Target, flavin reductase (NADH) from Microbacteriaceae: MTFSASGRIDDETFRLGMQSLAGAVTVLTTRDQDGHFVGITATAVCSLSAEPPSLLASINMSNSLGTTLRESRCFAVNILASAQQNVAETFAGFGGLFGSEKFTVGDWFTGTTGSPLLTGTLASFDCEVDDIVERGTHLVVFGAIVGGHIGADTGDGIHASLPLLYHKRKFATLVG

Starting binder: GYRAYVYEEGDDYYVRIYDEDGNEVVYLKLEDGRFDLDEVLAKDYDDELKDLLRDVHDDLDFLDDNSYR

The two are predicted to dock like this:
Amino acid sequence: MTFSASGRIDDETFRLGMQSLAGAVTVLTTRDQDGHFVGITATAVCSLSAEPPSLLASINMSNSLGTTLRESRCFAVNILASAQQNVAETFAGFGGLFGSEKFTVGDWFTGTTGSPLLTGTLASFDCEVDDIVERGTHLVVFGAIVGGHIGADTGDGIHASLPLLYHKRKFATLVG
Amino acid sequence: GYRAYVYEEGDDYYVRIYDEDGNEVVYLKLEDGRFDLDEVLAKDYDDELKDLLRDVHDDLDFLDDNSYR
């Protein structure tokens, strides 16, 4: 007999189920009060509305991005191409770089908000924070999109124009 | 200084930190992609290692989020 004291799904079933939800890999970035760049790899991003142009992200409130956003009031969403898996791995904690040292991987520039934008992405969105709602361990961060860029489509960039995905705890891409 | 690495072995993740001589000074199995920062910082580590552990802790949340997202 299983006990469901909370009336909630058990932890293992929840985790296995959520791992099946394939996600486009992004790097979320901001800049702190001292001007240091902050960033994490994330998949919990979705569009919100076209009027106004907006998105949301679910961010662990204890990570470097979560602890910075309330004061920075800006962030960028960098939607990675499949060729950018090394950036995703770096900003996910692999490879021995941490904190601002992670920004030595990739070619970064700043948008209107001061948030770091990555070159070569499928798209990058530069956002102002509209609202932050705390739920459980996470913040739901609402972003007003004020700028960004779309990756160029070239004949040589067919594989570079494919999304980087994360599914069942592995990076993947679209192909046959 | 110190160097930190995240290793995957099977379905588990580990943090290993080495000193300048290559000696392993920290070995942590991650539970749900995380470790208890207060518990780890309570140990008798020097300030440089504690600062690195804070940086590592703050950057590992992708593993936590993606183990169930």

All structures and binding outcomes here were computed, and none was measured in an experiment.

## Candidate 1: V6A and R69T

The V6A/R69T binder was predicted to grip the target about as tightly as the starting design. On the first strand, V6 had packed against target G93 and F94, which the shorter alanine only grazed. At the C-terminus, threonine gave up R69's hydrogen bond to target S58. Binder D11 and D64 also lost hydrogen bonds, so the contacts left the tie unexplained. Neither replacement was kept.

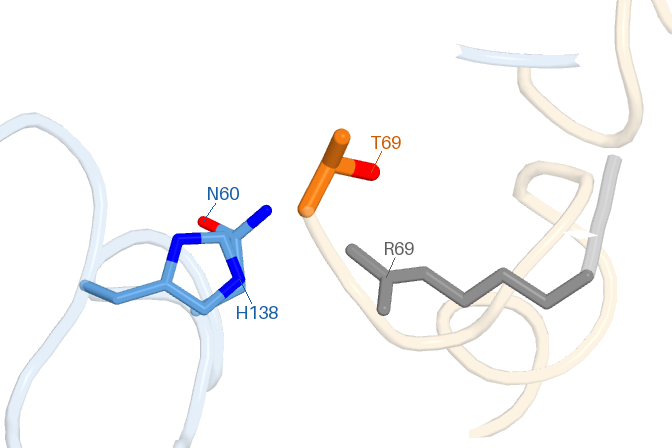
R69T near target N60 and H138, with the old binder laid onto the new pose, the old side chain gray, the new one orange and target residues blue. These views use one predicted model apiece and draw its polar contacts as dashes; the text counts only contacts that most of the models share.

## Candidate 2: D65E

The short version for D65E: likely no change in binding. D65, in the second helix, had hydrogen-bonded to target H138. Glutamate kept the charge and added reach, but this candidate could not be placed reliably, leaving its contacts unknown. The starting design remained the incumbent.

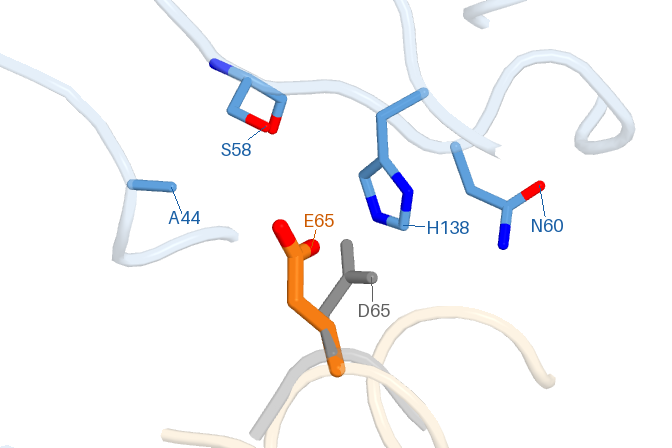
D65E with target A44, S58, N60 and H138.

## Candidate 3: D59S

For the D59S variant, the predicted strength of binding grew greatly. In the second helix, D59 had packed against target F98 and K102, with a salt bridge to K102 and a hydrogen bond to the G99 backbone. Serine retained the F98 packing and hydrogen-bonded to K102. A small, neutral side chain may sit more easily beside the aromatic ring, outweighing the lost salt bridge. This candidate became the incumbent.

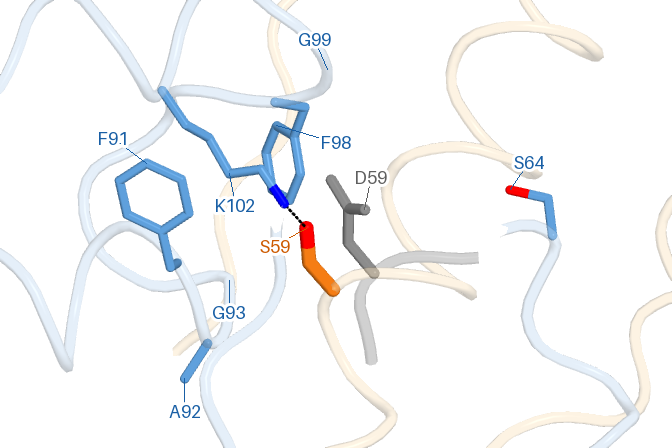
D59S among target A92, F98, G99 and K102.

## Candidate 4: D58T

Compared with the incumbent, the binder carrying D58T showed a large loss of predicted affinity. Binder D58, also in the second helix, had packed against target N63 and S64 and hydrogen-bonded to both the backbone and side chain of S64. No dependable pose emerged with threonine, which probably could not reproduce the carboxylate's bonds. D58 stayed.

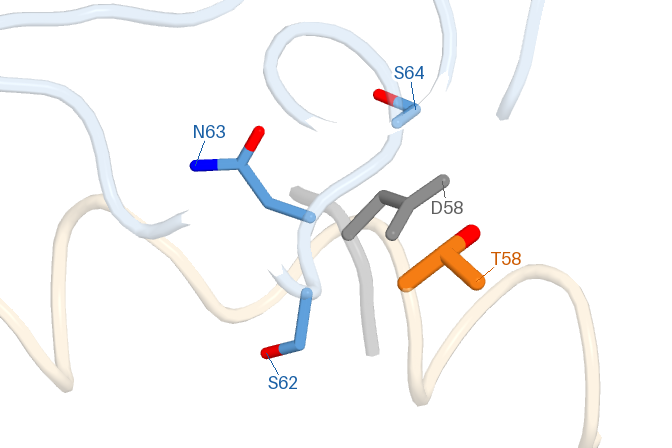
D58T beside target S62, N63 and S64.

## Candidate 5: D58F and D61Y

The D58F/D61Y form was predicted to hold the target far less tightly. The incumbent's D58 bonded to target S64, and its D61 lay against target N63. Two aromatic rings may have crowded this polar patch, but the pose was uncertain and neither replacement could be blamed individually. Both were dropped.

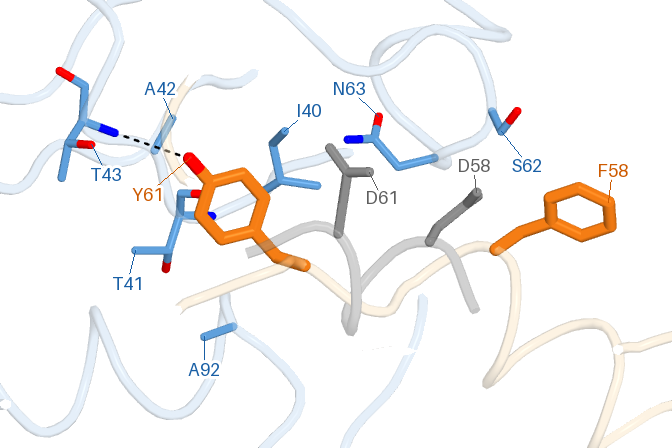
D58F and D61Y near target I40, T41, S62 and N63.

## Candidate 6: F62A

For F62A, the forecast was much worse binding. From the second helix, F62 had packed against target T41, A92, Y166 and F171, whereas alanine reached only target I40. The binder shifted: its D55 gained a salt bridge to target K102, but its Y13 left target F94 and its D32 lost the salt bridge to target R15. The ring appeared to anchor the pose and was retained.

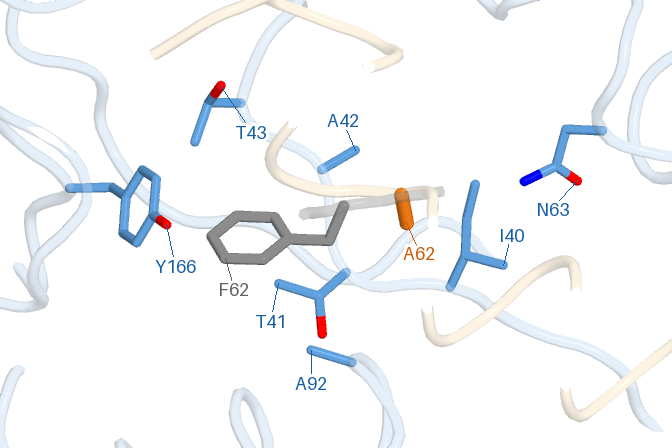
F62A among target I40, T41, A92 and Y166.

## Candidate 7: R69L

With R69L, the computed strength of binding held roughly steady. The incumbent's terminal arginine rested against target A44, while leucine just brushed target T43. As in candidate 1, the arginine seemed dispensable, but the replacement was not adopted.

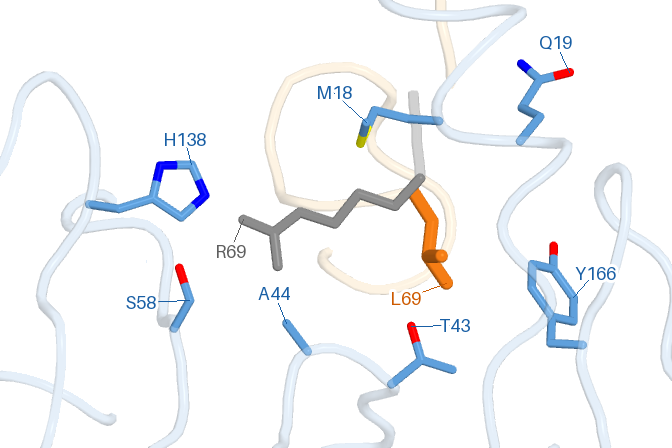
R69L near target M18, Q19, T43 and A44.

## Candidate 8: D11E and N66S

Relative to the incumbent, D11E with N66S left predicted affinity essentially unchanged. The binder's loop residue D11 had made a backbone hydrogen bond to target R169, while glutamate found no lasting contact. In the second helix, N66 had only skimmed target T43, and serine packed against target Y166. Binder V6 also slipped off target G93. Gains and losses may have cancelled, and neither replacement was kept.

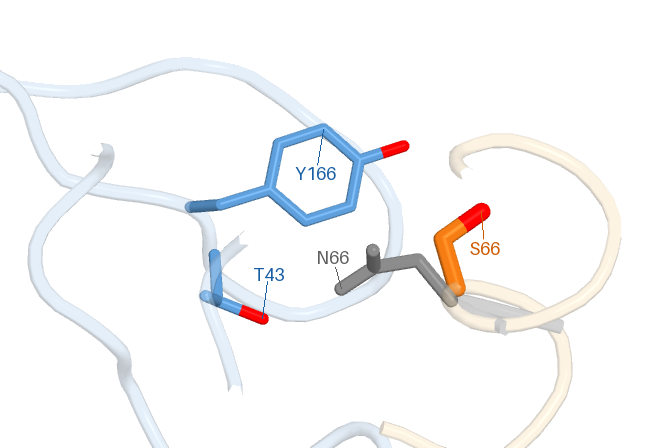
N66S beside target T43 and Y166.

## Candidate 9: Y5K

The Y5K binder was modelled as gripping just about as tightly as the incumbent. Y5, on the first strand, had lain against target G96, and lysine made no persistent contact. That packing apparently contributed little. The incumbent stood.

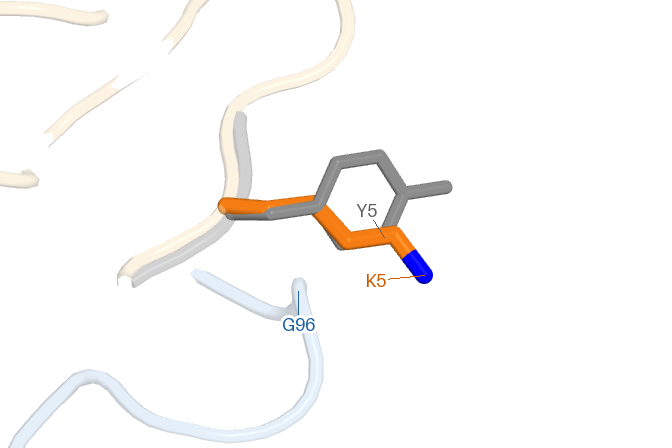
Y5K next to target G96.

## Candidate 10: V6A

In short, V6A alone gave much weaker predicted binding. Alanine again lost most of the valine's packing against target G93 and F94. This nonpolar contact seemed important in the incumbent, although its loss had been tolerated in candidate 1, which carried R69T and lacked D59S. The contacts did not explain the difference. V6 was retained.

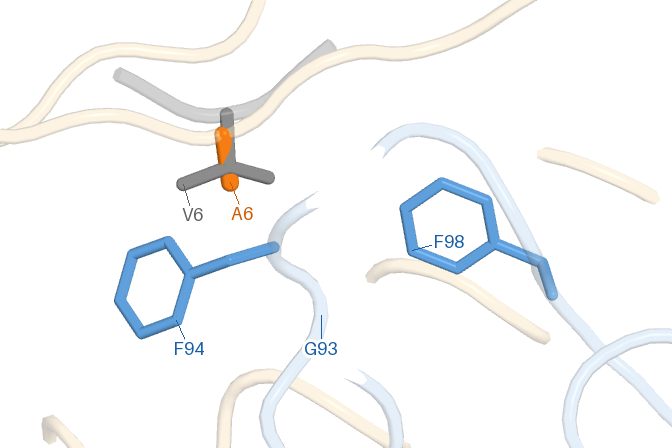
V6A facing target G93, F94 and F98.

## Candidate 11: A4V and L63N

For the A4V/L63N variant, the expected strength of binding shrank sharply. Binder A4, on the first strand, had packed against target F98, and binder L63, in the second helix, against target F94. The candidate had no reliable pose. Added bulk at position 4, a polar amide at position 63, or both may have disturbed this aromatic patch. Both were discarded.

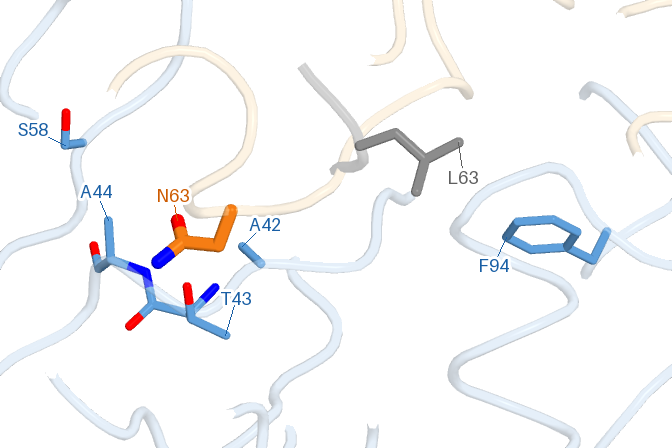
L63N near target T43, A44 and F94, with the variant laid onto the earlier design's pose.

## Candidate 12: S59L

Against the incumbent, the binder carrying S59L showed a steep fall in predicted affinity. Serine had touched target F98 while hydrogen-bonding to target K102. Leucine's side chain cannot make that bond, and the model could not settle on a pose. With aspartate also inferior, the site appeared to prefer something small, polar and neutral. S59 stayed.

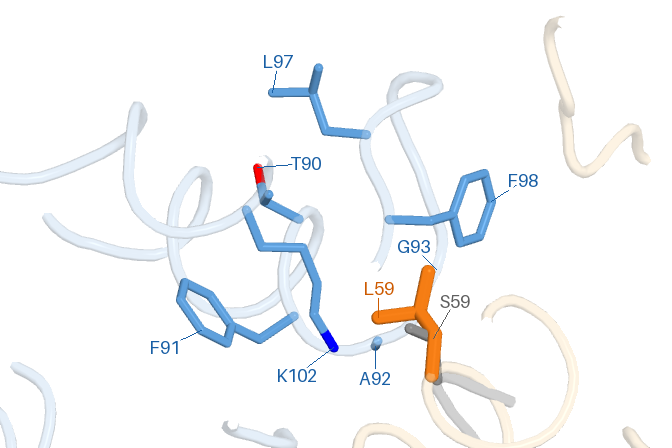
S59L among target A92, F98 and K102, with the variant laid onto the earlier design's pose.

## Candidate 13: D58N

The D58N form was predicted to grip far less tightly. Asparagine is nearly the size of aspartate, yet the incumbent's bonds to target N63 and S64 gave way to an uncertain pose. Together with D58T, this suggested that the site needs the carboxylate's charge or its pair of accepting oxygens. D58 was kept.

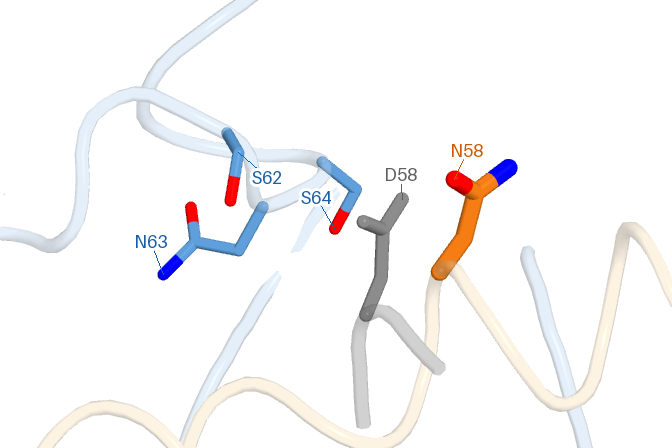
D58N beside target S62, N63 and S64.

## Candidate 14: D65E

The short version for D65E, now alongside D59S: likely better binding. The incumbent's D65 had scarcely reached target N60 and H138. Glutamate packed against target T43 and hydrogen-bonded to its side chain and to the backbone of T43 and A44. Binder R34 also gained a hydrogen bond to target S62. The extra reach seemed useful here but had not helped in candidate 2, suggesting that the benefit depended on S59. This became the incumbent.

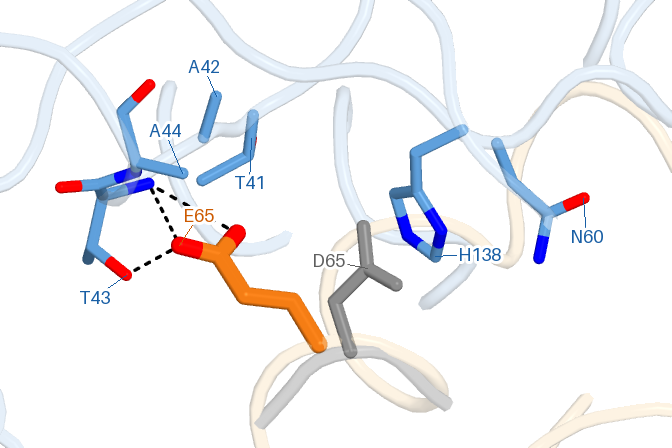
D65E with target T43, A44, N60 and H138.

## Candidate 15: D61E and N66H

With D61E and N66H, the predicted strength of binding grew. Glutamate preserved D61's hydrogen bonds to target N63 and the N60 backbone, while its packing moved from target I40 and N63 to I40, I59 and N60. Histidine kept N66's packing against target Y166 and added packing and a hydrogen bond with target T43. Both larger side chains may have filled the site better, though their contributions were not separated. Both were kept.

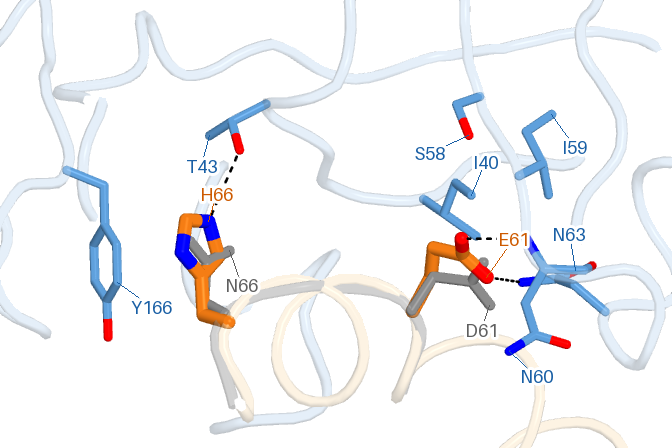
D61E and N66H among target I40, T43, I59, N60, N63 and Y166.

## The final design

The best design overall carried D59S, D61E, D65E and N66H. It had a confidently modelled interface and was predicted to bind far better than the starting binder.

Final binder: GYRAYVYEEGDDYYVRIYDEDGNEVVYLKLEDGRFDLDEVLAKDYDDELKDLLRDVHDSLEFLDEHSYR

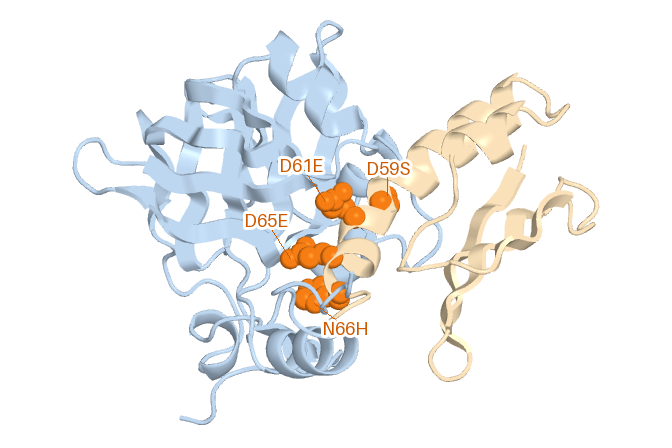
The whole final complex, with the target pale blue, the binder pale orange and side chains that differ from the start as orange spheres.

## What this target wants

The predictions favor an interface carried by the binder's second helix. They call for aspartate at 58 against target N63 and S64, a small neutral hydroxyl at 59 between target F98 and K102, and an aromatic anchor at 62 against target A92, Y166 and F171. With S59 present, they favor glutamate at 65, reaching the backbone of target T43 and A44. Glutamate at 61 and histidine at 66 are supported as a pair.

Nonpolar cover of target F94 and F98 also looks valuable, through binder V6 and, less certainly, A4 and L63. Binder positions 5, 11 and 69 appeared more forgiving. The predictions argue against replacing D58, even with asparagine, placing bulk at 59, shrinking F62 or V6, and combining A4V with L63N.